Client: Here are the two sequences.

The target, a YgjP-like metallopeptidase domain-containing protein from the Parcubacteria group: MSKHYRAHKERARGYVKERVETLSAVYGFQYGRIAIRNTKRSWGSCSELGNLNFNYKIVFLPDSLAEYIIVHELCHLREFNHSTRFWKHVESIIPDWKERRRALKRLERLPARVLYCSKEN

The starting binder, an 82-residue minibinder: QKVTKEEIEETAQAAEMVMLFLLYGDEEEEEDEDADPNDHHHYHHPNFFAALLEKLSKEEAYKIAQRLLERLQYLLEQYQNQ

Folding the sequences together gives this model.
């Protein structure tokens, strides 16, 4: 376990727990455990048993993107897929979810763009 | 034509995230004392920073961080001069 992960794990847990508890009280989610991870390839996950996992690095994203990820995983408690019904659940909580998803993708893709692009002048 | 604060912020944020995944992204915590052994199926939200960085050598990955910093410096100079 890295010093960085160890140093930030509990802050990440508090950040996620506060938001999951608030959203669950408002929208009626029933969830199992919340775990903070240092996963390589995901921001978060939801299991079929309702257990939620989040990469501790989400606390280094802008709040609007971190909140989108948290809501995305909560909505899997209702739809264990990415159907139209799933996105309607997301939309009911975050009406601008499409812009937040685009912003996250834009942020994630910028590194590749500077690798492959000539100067943008 | 105009450099925006948003473009500057996005570039700075991307540089920070790339460094976090370079320095701390190869560590996975496999421990879960409270794991349910029947909890096999997870729906994951993918993270594309790692997907990119896996395709690159360490030298190429650090070069991306360098280019993001150079881009940030360029954007700040343009913003100051507009």

Where does it sit?

Consultant: Its three helices cover a largely hydrophobic target surface including Trp43, Phe60, Leu107, Pro111 and Leu115. A short binder strand pairs with target residues 43 to 46, and an acidic binder loop runs past target Arg33 and Arg37. Every structure and outcome here is computed, not measured.

Client: Binder Leu52 rests on target Pro111 and Ala112. What does Leu52Tyr do?

Consultant: It ranks lower than the start. The tyrosine finds no stable contact, and binder Leu68 loses target Leu110. The ring probably fits this spot less well than leucine.

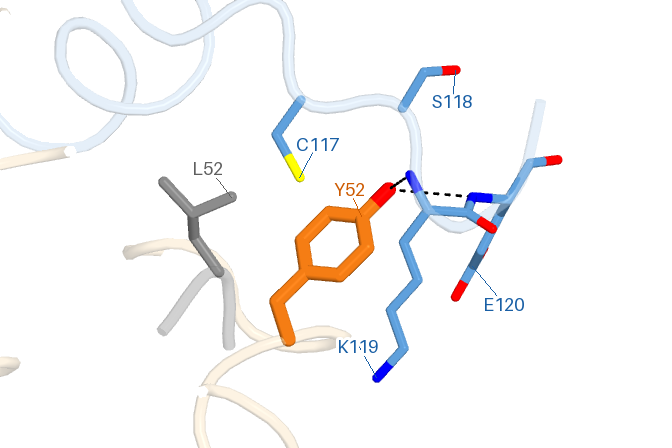
Leu52Tyr near target Cys117 to Glu120, with the old binder overlaid on the new pose, the old side chain gray, the new one orange and the target blue. The close-ups each come from a single predicted structure, whose polar contacts are dashed; the discussion ignores those that don't recur across predictions.

Client: And Asp34Tyr? The loop aspartate touches target Arg33 and hydrogen-bonds to it through its backbone.

Consultant: This swap is predicted to improve binding, making it the current lead. Tyr34 lies against target Arg13 and Ala35, where a flat ring plausibly suits both arginine's long side chain and alanine's methyl group.

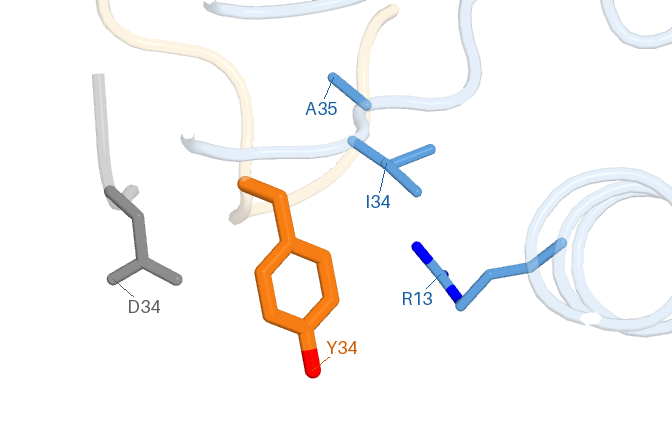
Asp34Tyr with target Arg13, Ile34 and Ala35, the old binder overlaid on the new pose.

Client: In the binder's third helix, Ile64 touches target Pro111 and Leu115. How about Ile64Trp?

Consultant: It ranks far lower. Tryptophan keeps both partners and adds target Ala112, but its bulk may disturb how the helix sits.

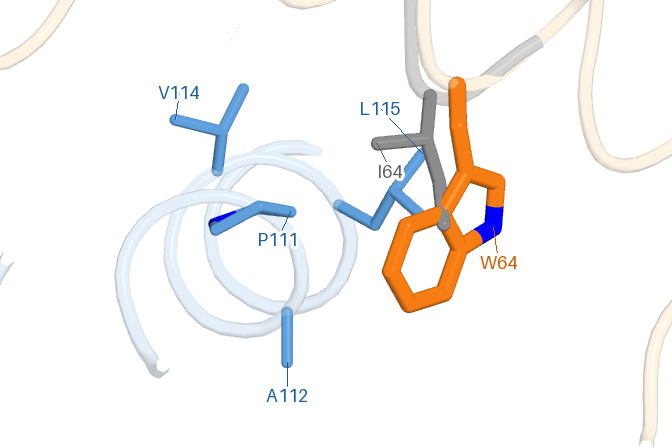
Ile64Trp with target Pro111, Ala112, Val114 and Leu115.

Client: Met17, in the binder's first helix, meets target Trp43, Phe60 and Leu61. What about Met17Phe?

Consultant: The ranking hardly moves, so the current lead stays. Phenylalanine touches the same residues, suggesting that either hydrophobic side chain serves.

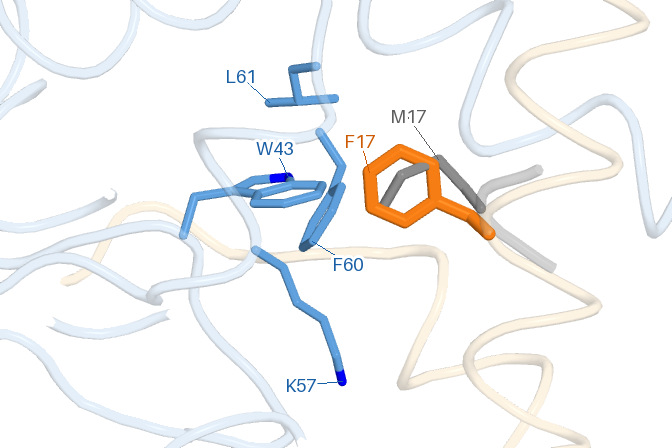
Met17Phe with target Trp43, Lys57, Phe60 and Leu61.

Client: Back at Ile64, against target Pro111 and Leu115, what does Ile64Leu give?

Consultant: It ranks higher and becomes the current lead. Leucine keeps those partners, while binder Ala14, Leu20 and Phe21 gain contacts and the loop loses some. Leucine favors helices more than isoleucine does, which may help.

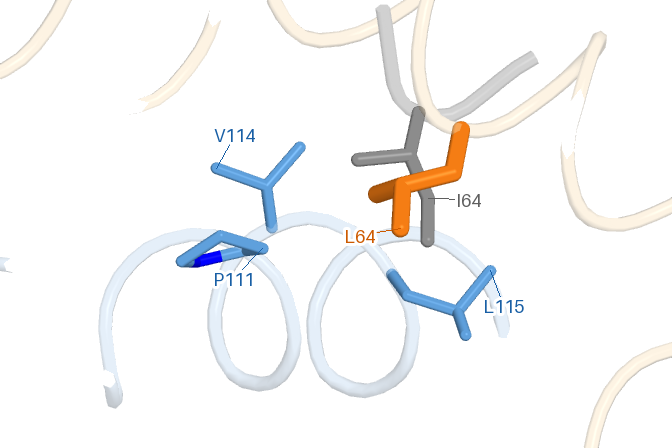
Ile64Leu with target Pro111, Val114 and Leu115.

Client: What of Gln13Thr+Phe49Met? Gln13 touches target Pro62, and Phe49 touches target Trp43, Leu107, Glu108 and Pro111.

Consultant: The pair is predicted to improve binding, and both carry forward. Thr13 reaches target Leu61 and Leu107 as well as Pro62, while Met49 keeps all but Trp43. Threonine's methyl group and methionine's flexibility may suit this hydrophobic surface, but neither swap can be credited alone.

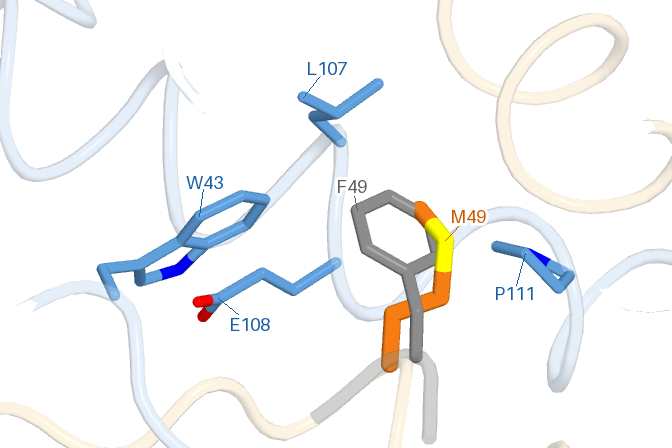
Phe49Met with target Trp43, Leu107, Glu108 and Pro111.

Client: Binder Glu31 now forms a salt bridge with target Arg37. How does Glu31Tyr fare?

Consultant: About level with the current lead, and it isn't kept. Tyrosine makes no lasting contact, so that bridge seems dispensable.

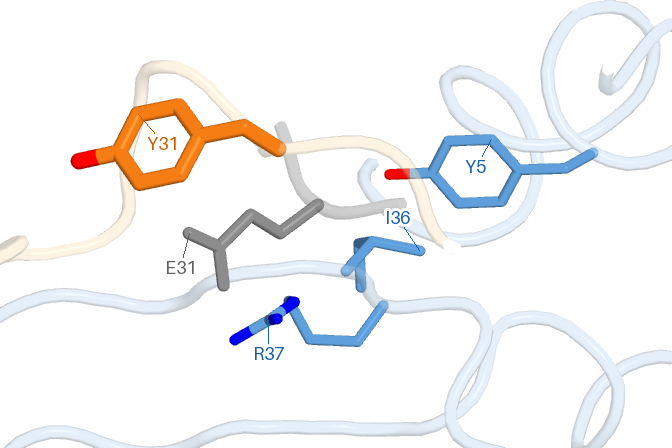
Glu31Tyr with target Tyr5, Ile36 and Arg37.

Client: And Glu10Trp+Glu33His? Glu10 forms a salt bridge with target Arg106, and Glu33 grazes target Lys9 and Arg13.

Consultant: Predicted binding is sharply impaired. Trp10 lies against target Ala103, Arg106 and Leu107, His33 has no steady partner, and binder Gly25 and Glu27 lose hydrogen bonds. Removing two acids beside basic residues may be the cost, though their shares can't be separated.

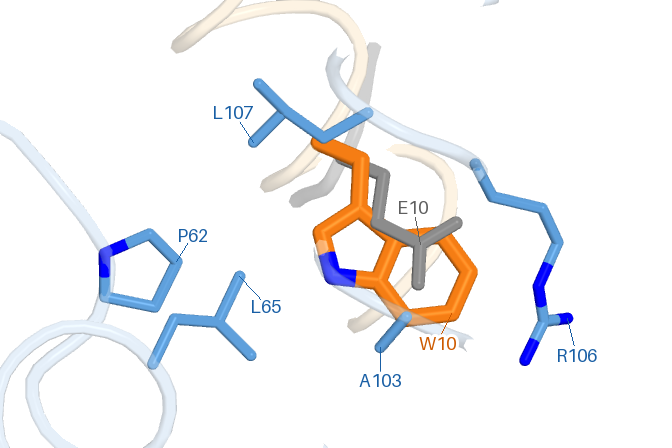
Glu10Trp with target Pro62, Leu65, Ala103, Arg106 and Leu107.

Client: Binder Asp39 hydrogen-bonds to target Ser47 and Asn51 and touches Leu49. What happens with Asp39Phe?

Consultant: No real change in rank, so Asp39 stays. The ring moves to target Arg37 and Asn53 as the loop rearranges, and gains may offset losses.

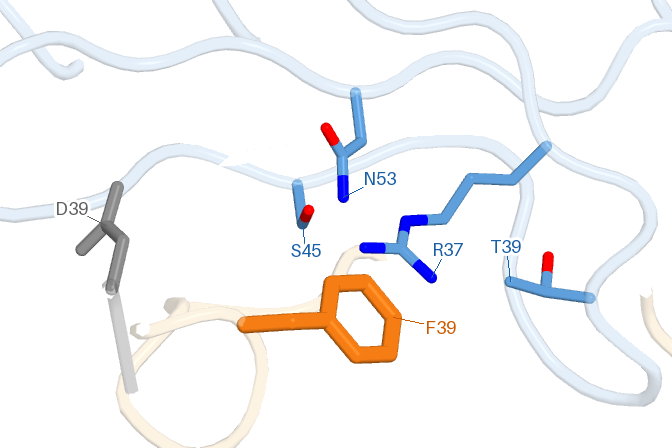
Asp39Phe with target Arg37, Thr39, Ser45 and Asn53, the old binder overlaid on the new pose.

Client: Binder Glu30 contacts target Ser2 and Tyr5, forms a salt bridge with Arg6 and pairs backbones with Asn38. What about Glu30Asn?

Consultant: That mutant ranks lower. Asparagine touches only target Arg37, and binder Glu29 takes over Tyr5 and Asn38. A shorter, neutral side chain presumably cannot hold the network around Arg6.

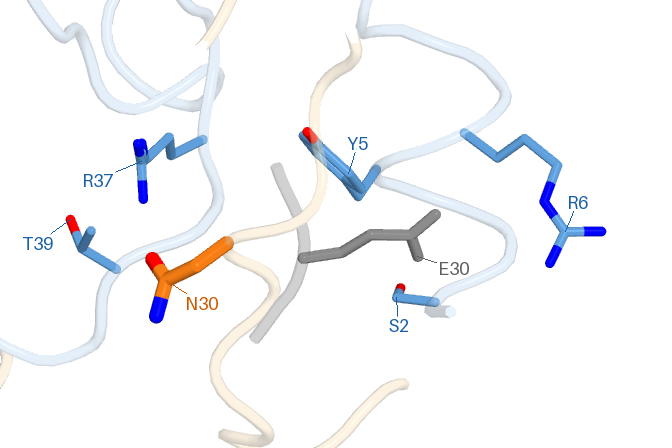
Glu30Asn with target Ser2, Tyr5, Arg6, Arg37 and Thr39.

Client: What about Met17Ser+Leu64Pro? Met17 sits on target Trp43, Phe60 and Leu61, and Leu64 on target Pro111, Val114 and Leu115.

Consultant: It ranks far lower, and its placement is too uncertain to read contacts from. Serine removes hydrophobic surface and proline tends to break helices, so either could be responsible.

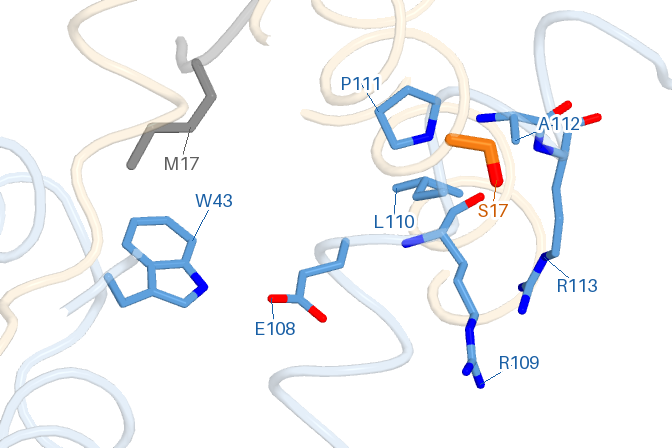
Met17Ser, with the mutant overlaid on the earlier pose, near target Trp43 and Glu108 to Arg113.

Client: Binder Tyr34 lies on target Arg13 and Ala35. What does reverting it, Tyr34Asp, do?

Consultant: The reversal is predicted to impair binding. Aspartate gains a salt bridge with Arg13 but loses the packing. With the earlier swap, this suggests the ring is worth more here than the charge.

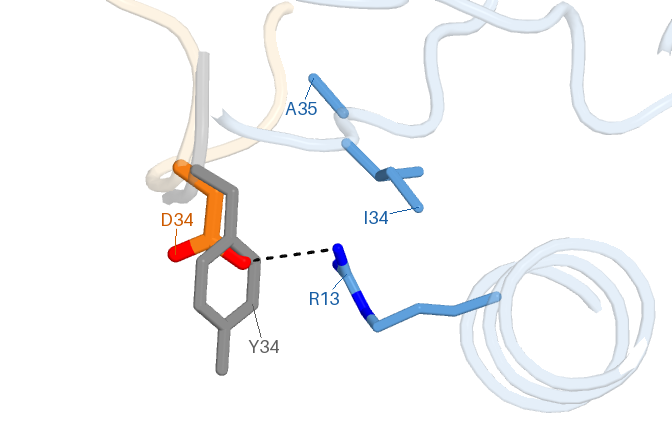
Tyr34Asp with target Arg13, Ile34 and Ala35.

Client: And Phe48Tyr+Leu64Ala? Phe48 touches target Glu108, and Leu64 covers target Pro111, Val114 and Leu115.

Consultant: This mutant ranks higher and is now the current lead. Tyr48 stays on Glu108 and adds a hydrogen bond through its backbone, while Ala64 touches only Leu115. Binder Glu6 gains a salt bridge with target Arg106. Neither swap is isolated, but position 64 apparently needs little bulk.

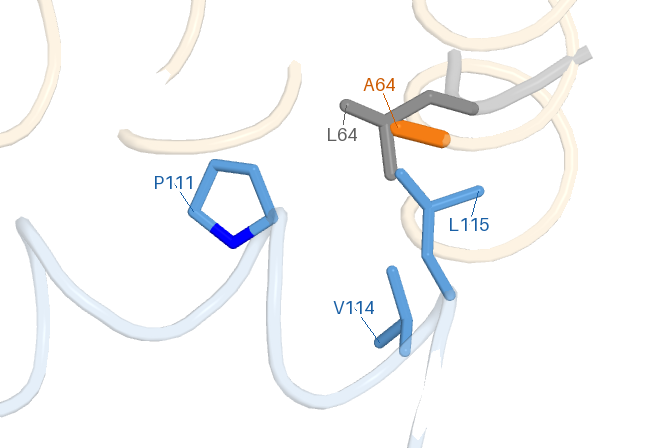
Leu64Ala with target Pro111, Val114 and Leu115.

Client: What does Glu27Gln+Glu30Pro do? Glu27 touches target Ser2 and hydrogen-bonds with Lys3, His4 and Lys40, while Glu30 holds target Ser2, Tyr5, Arg6 and Asn38.

Consultant: It ranks lower. Gln27 has just a hydrogen bond to the backbone of target Ser2, and Pro30 has no stable partner. Proline lacks both a charge and a backbone NH, so losing Glu30 may again matter, though Gln27 could contribute.

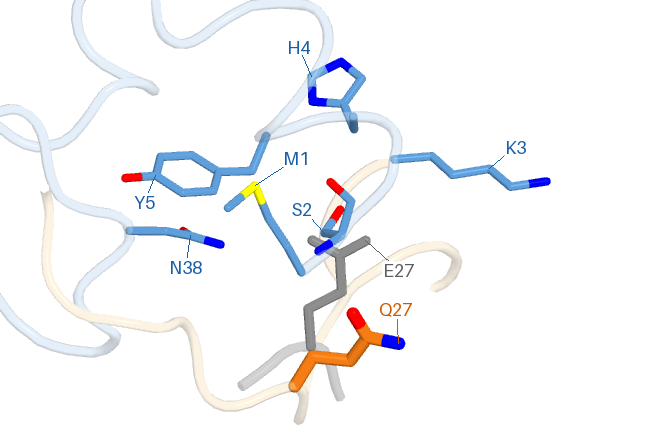
Glu27Gln with target Met1 to Tyr5 and Asn38.

Client: Binder Arg67 rests on target Val114 and hydrogen-bonds to the backbones of Val114 and Leu115. How about Arg67Asn?

Consultant: It comes out about even and isn't adopted. Asparagine keeps both Val114 interactions, so the bond to Leu115 seems to add little.

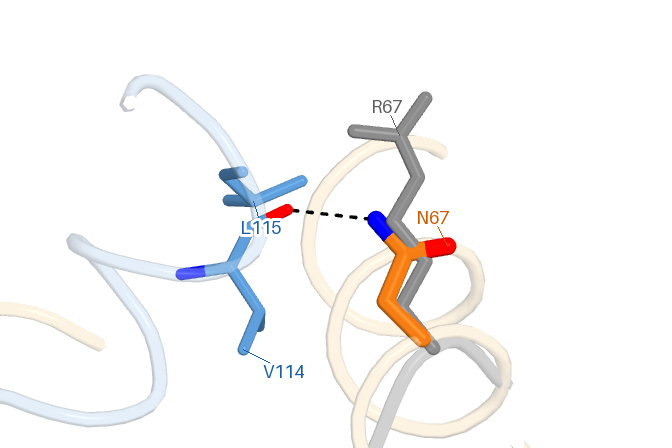
Arg67Asn with target Val114 and Leu115.

Client: Binder Glu6 pairs with target Arg106 but sits near target Glu99. What about Glu6Asp?

Consultant: Predicted binding is essentially unchanged, and Glu6 stays. The shorter aspartate contacts neither, perhaps shedding an attraction and a repulsion together.

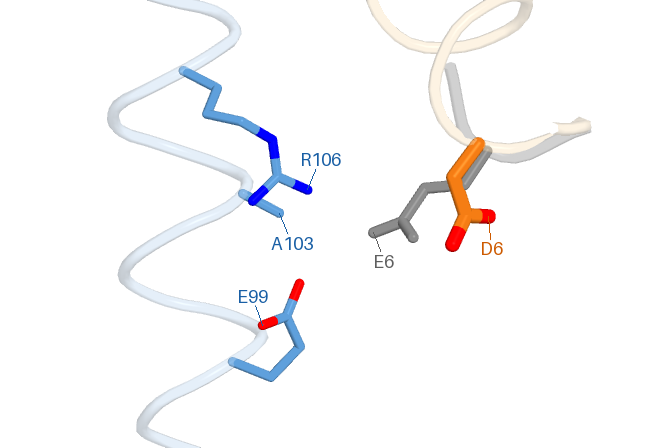
Glu6Asp with target Glu99, Ala103 and Arg106.

Client: And Lys63Arg+Arg67His? Lys63 touches target Leu115, and Arg67 has its hydrogen bonds to target Val114 and Leu115.

Consultant: The pair ranks alongside the current lead without replacing it. Arg63 still touches Leu115, and His67 rests on Val114 without the hydrogen bonds, which suggests packing is enough here.

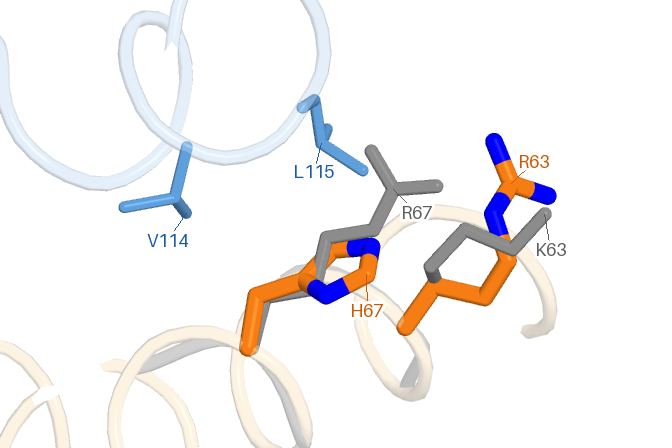
Lys63Arg+Arg67His with target Val114 and Leu115.

Client: Which design is best overall?

Consultant: The one carrying Gln13Thr+Asp34Tyr+Phe48Tyr+Phe49Met+Ile64Ala. It ranks far higher than the start, and its interface is predicted with confidence.

Its sequence: QKVTKEEIEETATAAEMVMLFLLYGDEEEEEDEYADPNDHHHYHHPNYMAALLEKLSKEEAYKAAQRLLERLQYLLEQYQNQ

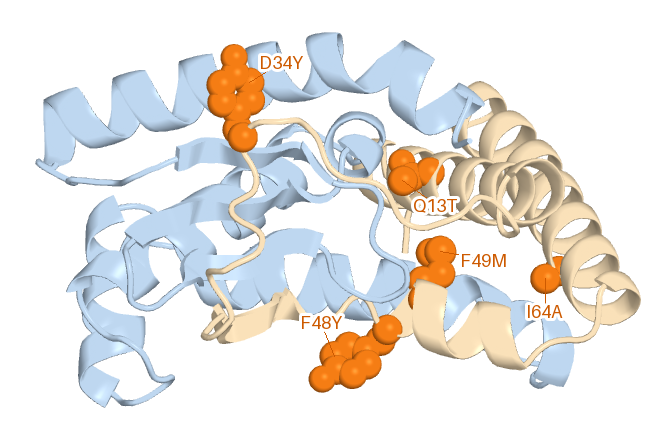
The whole final complex, with the target pale blue, the binder pale orange and side chains that differ from the start as orange spheres.

Client: So what does this target want from a binder?

Consultant: The predictions favor well-fitted hydrophobic side chains on the helices: methionine or phenylalanine at binder position 17 against target Trp43, Phe60 and Leu61, and leucine over tyrosine at 52 against target Pro111. Position 64 does best with helix-friendly leucine or, alongside Tyr48, alanine. Thr13 and Met49 are favored as a pair around target Leu107.

In the binder's loop, they favor tyrosine at 34 against target Arg13 and Ala35, and glutamate at 30 by target Arg6. The binder strand at 43 to 45 pairs with the target's backbone, though no swap tests it. Binder positions 6, 31, 39, 63 and 67 tolerate the swaps tried.

They argue against tryptophan at 64, serine at 17 combined with proline at 64, and removing Glu30 or the Glu10 and Glu33 pair from beside the target's basic residues.